# Designing a minibinder against terminase

The target is a terminase.

Target sequence: MTKSKYKNLILEQLLALKIYESSYDHVIESLAAILEQRDKTFREFKKSGGKSVIEYTNKGGSTNMTKNPLLGMWDELNKTALAYWRELGLTPSSYKKITGEGAKKEIKKKGLAAALAEIER

Starting binder: SRNYSALILQMPDVDALIEFVREVARRDREVARQILATVEKLGPDINGADPEEYEELIAALRRIT

Structure prediction before any mutation:
């Protein structure tokens, strides 16, 4: 999915929820770019064999097991994307911040479906 | 219909999305059906999925809903 398609989907969601403001345009652009890169990184990870741990031989000839750099990049991109999703108010956690700590506790008990239904209001 | 694109797009991969929808369906199957409809509308390149992963996703969501 392209950055442009992600941008349009995010904008449509914000407009549908009536929470869009032009002050968020830079966040929308950044999130769309991150999601495009997340998907590219995940595809590259799968093309490379999809292994979370790979062999690395140092200059001294010793072979060690190390975390796949593509998985690390993908994980970082997911974490960064979640921060931008929160900035836009499009996660269940953002709902908790708006309504206080009681909503946090309630979301854990009810699950994501109930929290998301409340966000769509 | 409601738009669940944001929730779908923030799932890291197909397996996470399947587990999410399974939990949703346990509490409200109609919402799970609406999520499936949104996944079908978004198309097969969702969240970096390949064609096999997308087919597995659709099959899993249909079994859940």
């Amino acid at each position: 999915m392209t950055k442009s398609k992600y941008k349009n989907l995010i904008l449509e969601q914000l407009l549908a929820l009536k929470i869009y403001e032009s002050s968020y345009d830079h966040v929308i652009e950044s999130l769309a770019a991150i999601l495009e890169q997340r998907d590219k990184t995940f595809r590259e990870f799968k093309k490379s064999g999809g292994k979370s741990v790979i062999e690395y031989t140092n200059k001294g000839g010793s072979t060690n097991m190390t975390k796949n750099p593509l998985l690390g990049m993908w994980d970082e991109l997911n974490k960064t994307a979640l921060a931008y999703w929160r900035e836009l108010g499009l996660t269940p956690s953002s709902y908790k911040k708006i309504t206080g700590e009681g909503a946090k506790k309630e979301i854990k008990k009810k699950g994501l479906a109930a929290a998301l239904a409340e966000i769509e209001r | 219909s409601r738009n669940y694109s944001a929730l779908i797009l923030q799932m890291p991969d197909v397996d996470a999305l399947i587990e999410f929808v399974r939990e949703v369906a346990r509490r409200d199957r109609e919402v799970a059906r609406q999520i499936l409809a949104t996944v079908e509308k978004l198309g097969p390149d969702i969240n970096g999925a390949d064609p096999e992963e997308y087919e597995e996703l659709i099959a899993a969501l249909r079994r859940i809903t």

All structures and binding effects here are computed rather than measured, and may be mistaken.

## Round 1

Binder D13, in a loop, rests against target F42 and W74, while V24 in helix 2 has no lasting target contact. Do D13E and V24A together make the association less stable?

No, it is predicted to become more stable, and this variant becomes the parent, the design on which further replacements are made. E13 keeps both aromatic partners, and binder A24, E23 and R27 meet target L116. Binder D45 gains a backbone-to-backbone hydrogen bond with target M1, although some polar links to target R38 and K46 disappear. This round alone cannot credit either replacement.

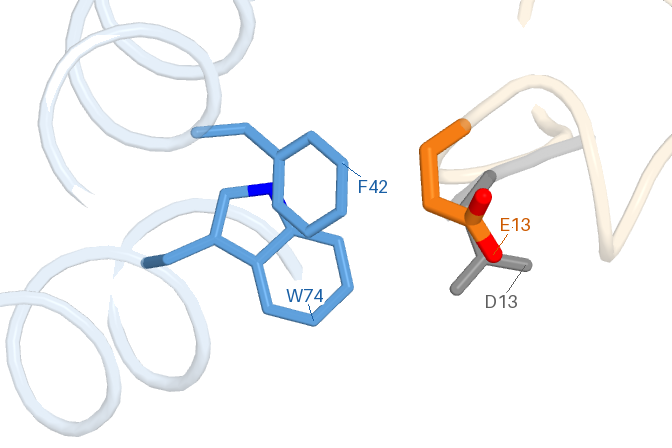
D13E beside target F42 and W74, with the old side chain gray, the new one orange and target residues blue. Dashes in these pictures mark polar contacts in a single prediction; the text goes by what most predictions agree on, which may be fewer bonds.

## Round 2

Binder E13 lies against target F42 and W74. Does E13Y weaken the interaction?

Yes, the modelled interaction weakens greatly. Tyrosine touches the same rings, but among other changes, binder M11 loses its backbone hydrogen bond to target R38 and binder L9 leaves target M1. The bulky ring may displace its neighbours.

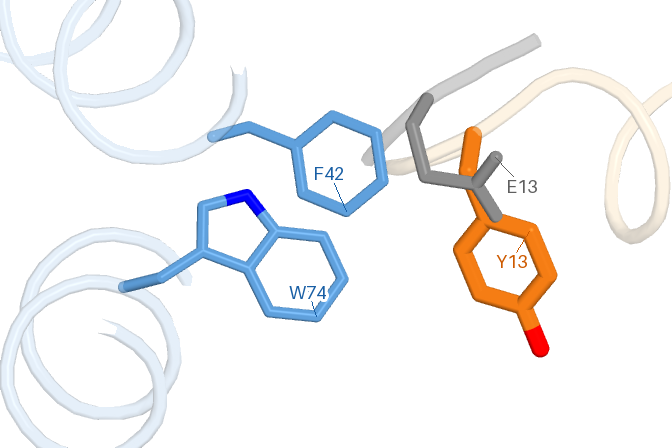
E13Y with target F42 and W74.

## Round 3

Binder L7, in helix 1, contacts target P92 and I119. Is the L7M variant going to bind worse?

No, it is predicted to bind about equally, so the parent keeps leucine. Methionine only grazes target I119, suggesting that leucine's particular fit contributes little.

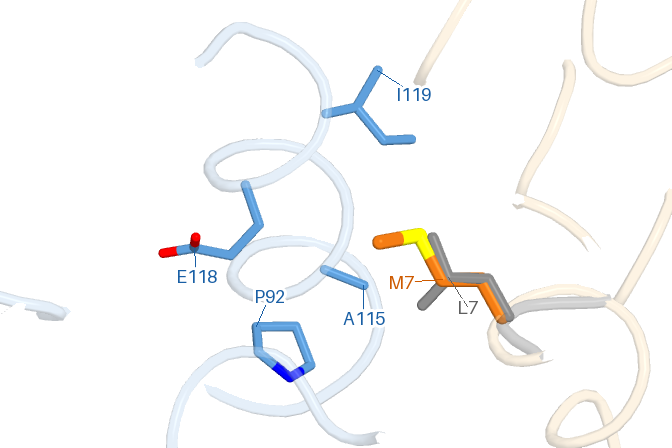
L7M with target P92, A115, E118 and I119.

## Round 4

Binder S5, in helix 1, sits against target Q13. Is S5V a favourable change for binding?

Yes, it is computed to be favourable, and V5 joins the parent. Valine keeps target Q13 and reaches target L9, while the binder shifts and gives up contacts with target L112, L116 and I119. A small nonpolar branch probably suits this face of the target helix better than a hydroxyl does.

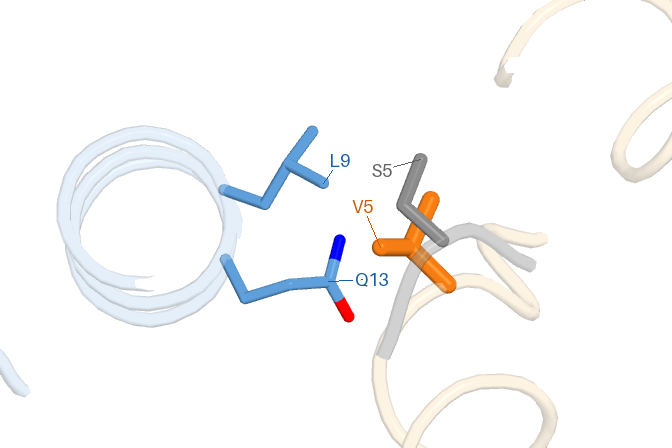
S5V beside target L9 and Q13.

## Round 5

Binder I8, in helix 1, has no regular target partner, whereas E13 touches target F42 and W74. Would you expect I8L with E13D to loosen the binder's hold?

Yes, the predicted hold loosens sharply, and no reliable bound arrangement emerges. Leucine might disturb the binder's own packing, or the shorter acid might sit poorly by the rings, but the effects cannot be separated.

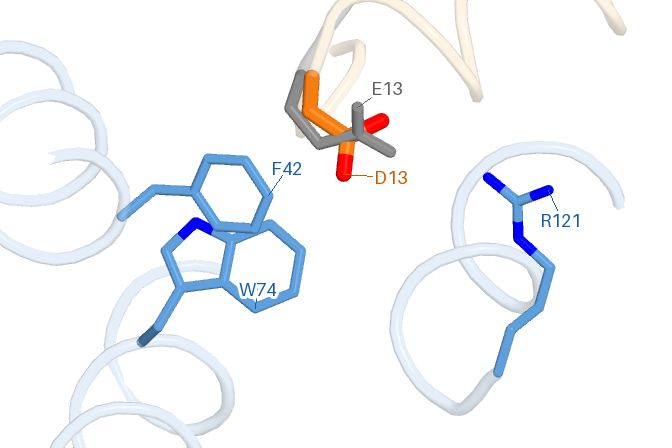
E13D laid onto the parent's pose, with target F42, W74 and R121.

## Round 6

In the current parent, binder L7 rests on target P92 and I107. For binding, is L7K one to keep or toss?

Toss it, as predicted binding is far worse. The binder can no longer be placed with confidence. A charge beside these nonpolar residues may be costly, at least with the rest of this parent unchanged.

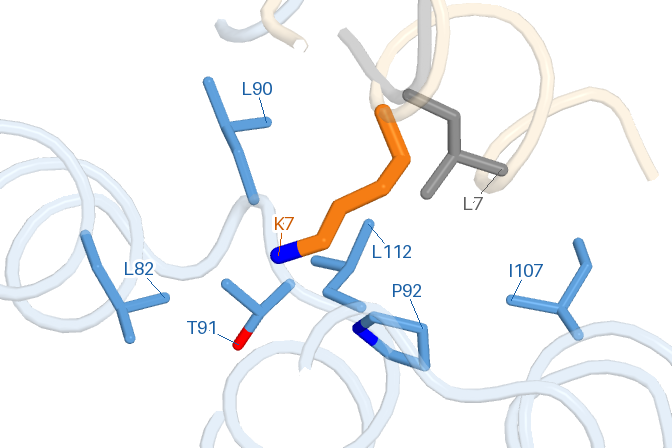
L7K laid onto the parent's pose, with target L82, L90, T91, P92, I107 and L112.

## Round 7

Binder loop residue R2 brushes target E106, and P12, in the loop after helix 1, lies against target W74. Do R2Y and P12E make the association less stable?

Yes, it is computed to be much less stable, with no dependable pose. Exchanging a rigid proline for a flexible acid could spoil the fit against tryptophan, though R2Y may also contribute.

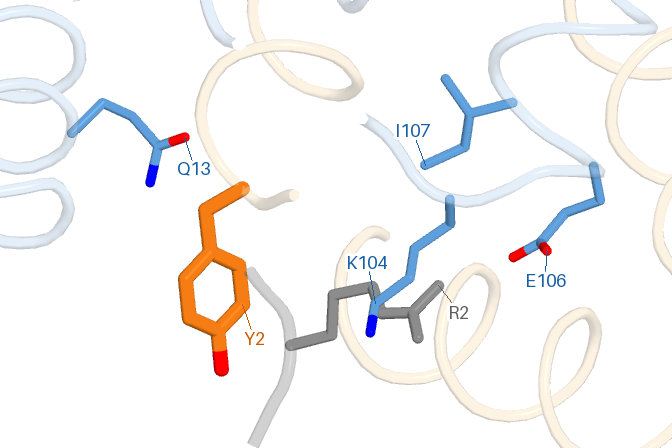
R2Y overlaid on the parent's pose, with target Q13, K104, E106 and I107.

## Round 8

Binder A24, in helix 2, only just reaches target K110. Does A24V, which restores the starting residue, weaken the interaction?

Yes, the predicted interaction is far weaker, and the binder's placement becomes uncertain. This hints that alanine contributed in round 1. Its faint target contact does not explain so large an effect, but alanine generally suits a helix better than β-branched valine.

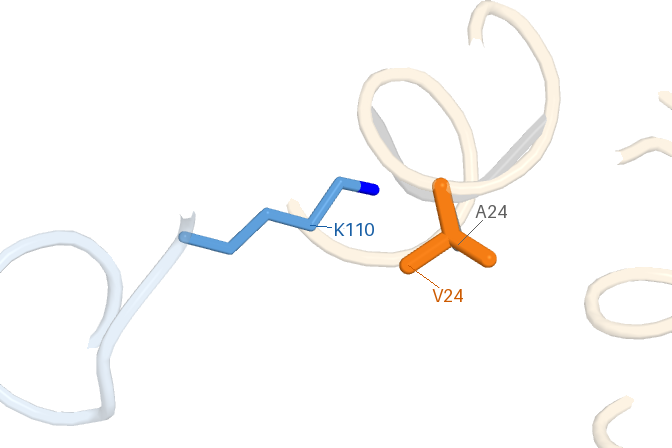
A24V overlaid on the parent's pose, with target K110.

## Round 9

Binder P12 touches target W74, and binder E13 touches both that ring and target F42. Binder R2 and A24 skim target E106 and K110, respectively. Will a variant with R2Y, P12Y, E13R and A24D bind worse?

Yes, it is predicted to bind far worse, and in a different pose. Y2 meets target Q13 and L17 and hydrogen-bonds to the target's L90 backbone, while R13 adds target L71 to the aromatic pair. Y12 merely brushes target W74 and L112, as D24 does target A113. The new contacts apparently fail to make up for disturbing the parent's fit.

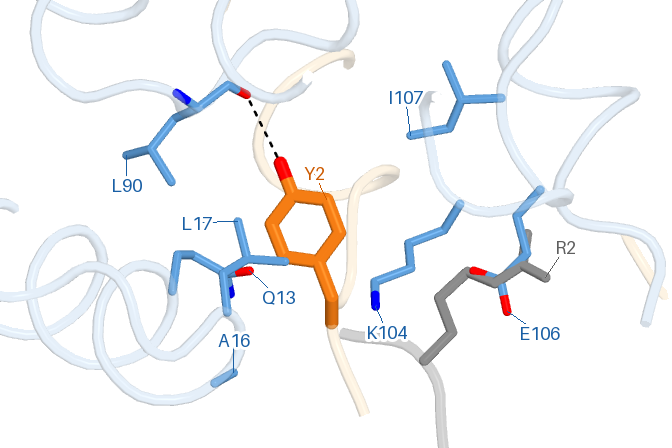
R2Y with target Q13, A16, L17, L90, K104, E106 and I107.

## Round 10

Binder R27, in helix 2, makes no persistent target contact. Is the charge reversal R27E favourable for binding?

It is predicted to be neutral, and the parent stands. The pose shifts, E27 lightly touches target K110 and A113, and binder F20 meets target L112. Position 27 seems too peripheral for its charge to matter much.

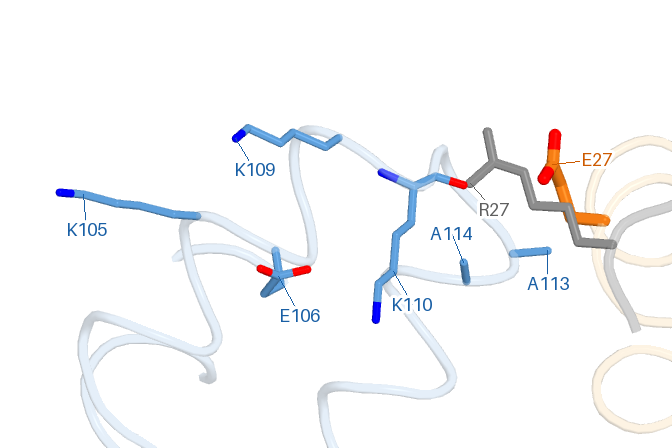
R27E with target K105, E106, K109, K110, A113 and A114.

## Round 11

Binder loop residue D45 nestles against target M1, shares a backbone hydrogen bond with it, and forms a salt bridge with target K5. Binder R2 and A24 graze target E106 and K110, while binder R27 has no steady partner. Would you expect R2E, A24E, R27H and D45I to loosen the hold?

Yes, the modelled hold loosens greatly, leaving no trustworthy pose. Isoleucine cannot form the salt bridge, and losing A24 was already costly in round 8, so either could be responsible.

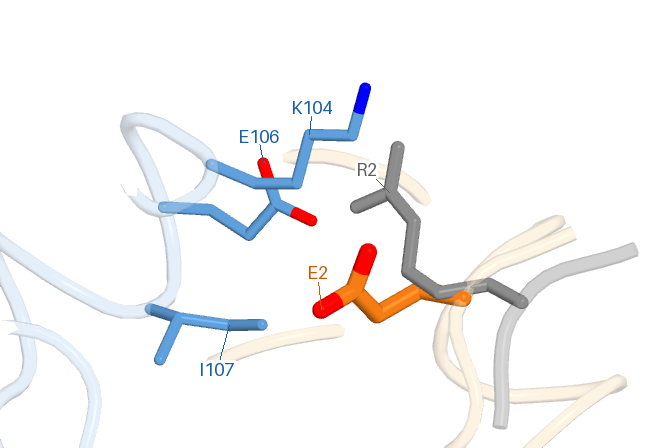
R2E laid onto the parent's pose, with target K104, E106 and I107.

## Round 12

Binder L7 contacts target P92 and I107, and binder E13 contacts target F42 and W74. In binder helix 2, F20 skims target K110 and R27 has no lasting contact. Is the combination of L7K, E13N, F20W and R27E one to keep or toss?

Keep it, as predicted binding improves, and all four enter the parent. N13 retains both aromatic partners, while K7, W20 and E27 make no consistent target contact. The pose shifts, and binder A6 leaves target L90.

A neutral amide may suit the rings better than an acid, but no variant isolates E13N. L7K, damaging alone, is perhaps tolerated because the lysine now avoids the nonpolar patch.

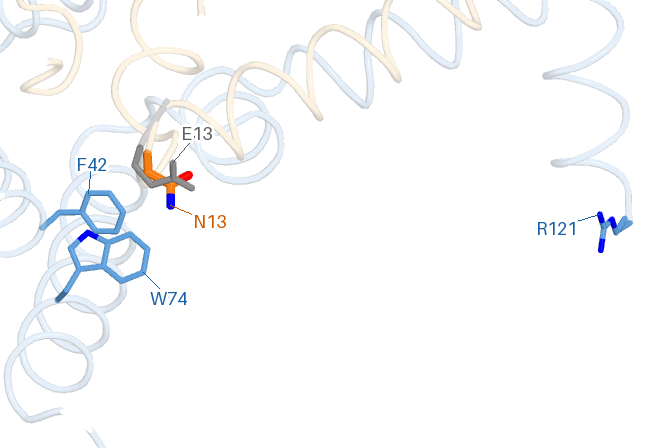
E13N with target F42, W74 and R121.

## Round 13

Binder E53, in helix 4, lies along target K46 and forms a salt bridge with it. Does E53S make the association less stable?

Yes, predicted stability falls steeply. Serine makes no sustained target contact, probably because it lacks both the reach and the charge to pair with the lysine.

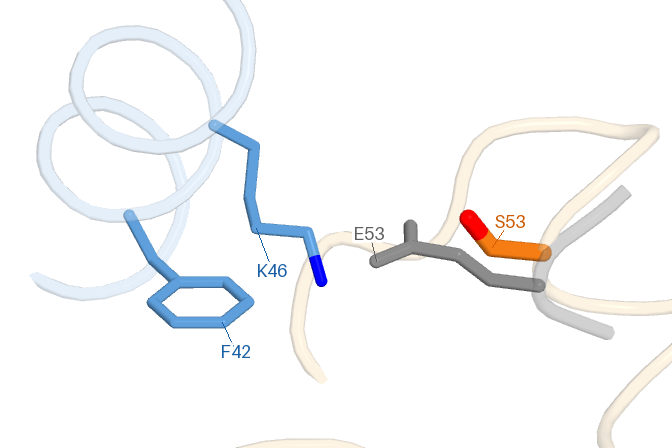
E53S beside target F42 and K46.

## Round 14

Binder V5, P12 and E53 engage target Q13, W74 and K46, respectively. Binder L42, in helix 3, touches target L9 and makes a backbone hydrogen bond to target K5. Do V5S, P12K, L42F and E53K weaken the interaction?

Yes, the computed interaction weakens severely, and no convincing pose is found. K53 would plausibly repel target K46, and V5S undoes an earlier gain, but each replacement's share is unknown.

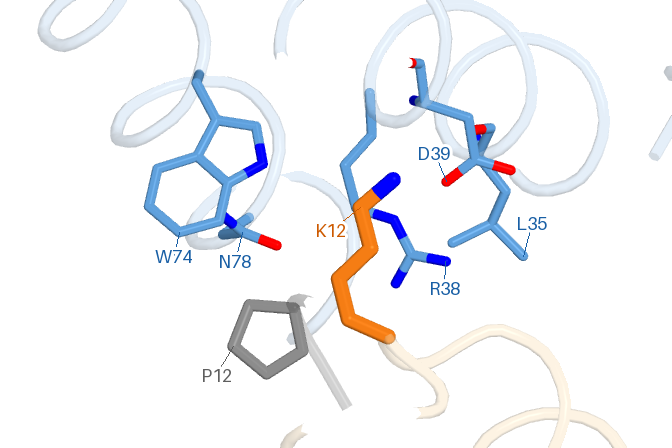
P12K overlaid on the parent's pose, with target L35, R38, D39, W74 and N78.

## Round 15

Binder L9, in helix 1, sits among target M1, Y6, L9 and W85, with its backbone hydrogen-bonded to target R38. Binder V5 touches target Q13. Is the variant with V5Q and L9E going to bind worse?

Yes, it is expected to bind far worse, and its position is unresolved. Burying an acid in that hydrophobic pocket is a likely cause, although V5Q may add to the loss.

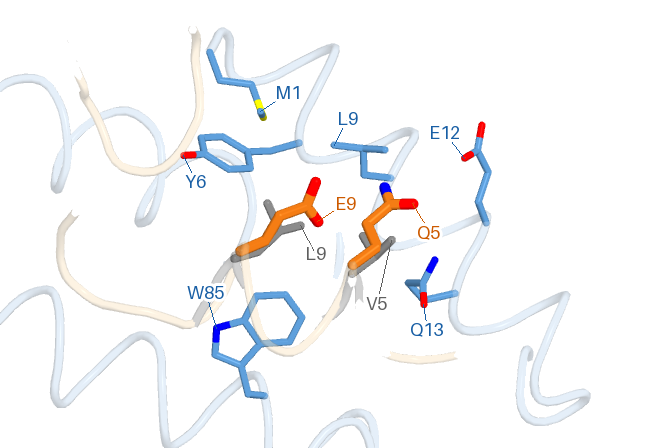
L9E and V5Q laid onto the parent's pose, with target M1, Y6, L9, E12, Q13 and W85.

## Round 16

Binder loop residue N47 makes glancing contact with target M1, Y6, R38 and D39. Is N47H favourable for binding?

It is predicted to be neither favourable nor harmful, so N47 stays. Histidine still skims target Y6, R38 and D39. Binder L42 and I46 gain contact with target M1, and binder D45 settles against target K5, without evident benefit. Such a loosely engaged site may accept either polar side chain.

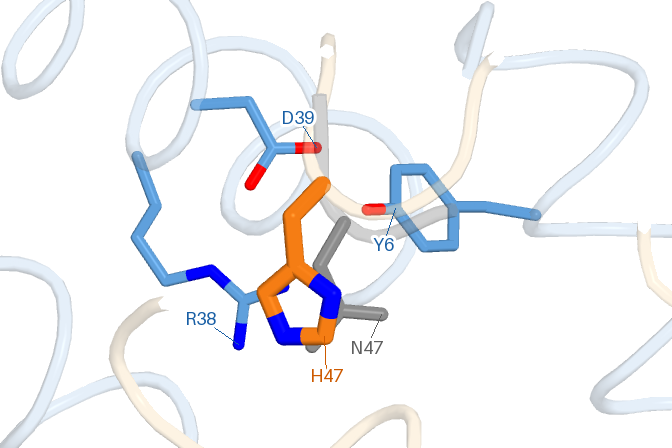
N47H beside target Y6, R38 and D39.

## Round 17

Binder N13 touches target F42 and W74, binder L42 engages target K5 and L9, and binder D45 holds target M1 and K5. Binder loop residue D50 has no regular partner. Would you expect N13D, L42M, D45E and D50N to loosen the hold?

Yes, the predicted hold is much looser. D13 keeps the aromatic contacts, and N50 grazes target R43. M42 loses steady contact, E45 retains only the salt bridge, and binder L9 leaves target M1. A poorer fit around the start of the target chain may explain the loss, as may the charge returning to position 13.

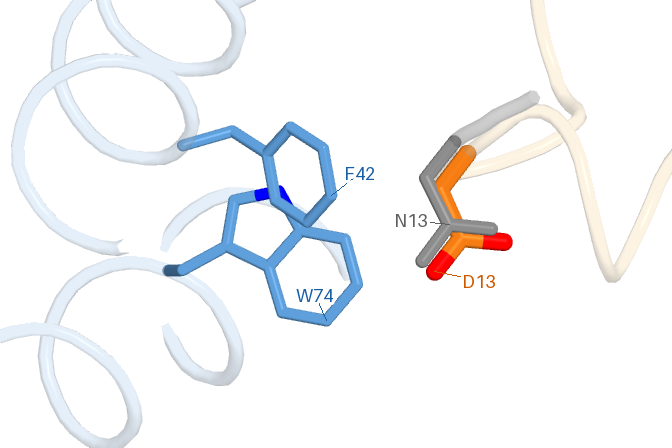
N13D beside target F42 and W74.

## Round 18

Binder L9 fills the pocket of target M1, Y6, L9 and W85, and binder L42 meets target K5 and L9. Binder N47 brushes the surface around target R38, and binder E53 pairs with target K46. Is the combination of L9F, L42A, N47I and E53I one to keep or toss?

Toss it, as computed binding is far worse, with no reliable pose. E53I removes a charge that appeared important in round 13, while phenylalanine may crowd the pocket and alanine may leave a gap. No single cause can be assigned.

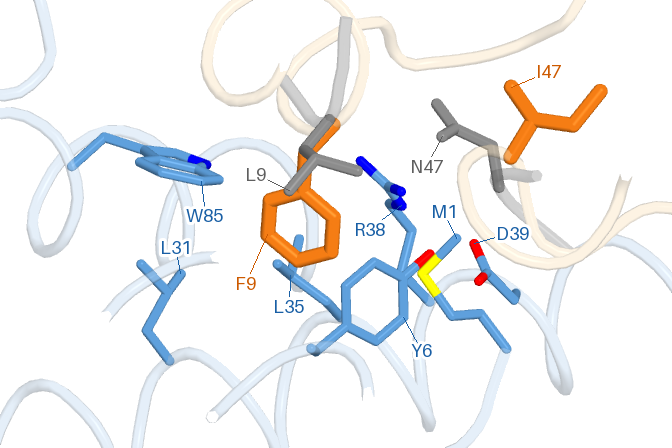
L9F and N47I overlaid on the parent's pose, with target M1, Y6, L31, L35, R38, D39 and W85.

## What this target wants from a binder

The best design comes from round 12 and is predicted to bind far better than the start. It carries S5V, L7K, D13N, F20W, V24A and R27E.

Final binder: SRNYVAKILQMPNVDALIEWVREAAREDREVARQILATVEKLGPDINGADPEEYEELIAALRRIT

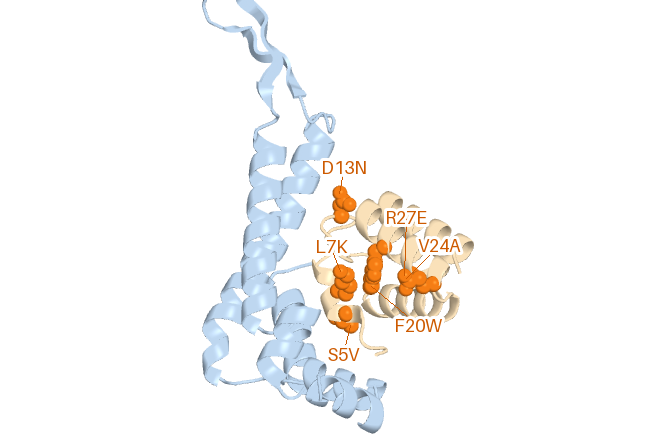
The final complex, with the target pale blue, the binder pale orange and side chains that differ from the start as orange spheres.

The predictions favour a nonpolar centre, with binder L9 among target M1, Y6, L9 and W85, binder L42 against target L9, and binder V5 beside target Q13. Against target W74 they favour binder P12 and a modest polar residue such as N13, which also meets target F42. The evidence for binder L9, P12, N13, L42 and D45 rests on contacts and combined replacements, whereas V5, A24 and E53 each have support from a single replacement.

Around this centre, the modelled interface pairs binder acids D45 and E53 with target K5 and K46. Binder N3 and Q10 hydrogen-bond to target Q13 and the target's L90 backbone, while the binder backbone reaches target R38 from M11, and target D39 and R43 from G48.

The predictions argue against removing the acid at binder position 53, placing tyrosine at 13 or enlarging A24, and probably against putting a charge at 9 or 12. Binder positions 27 and 47 appear more forgiving, while lysine at 7 is tolerated only alongside other replacements.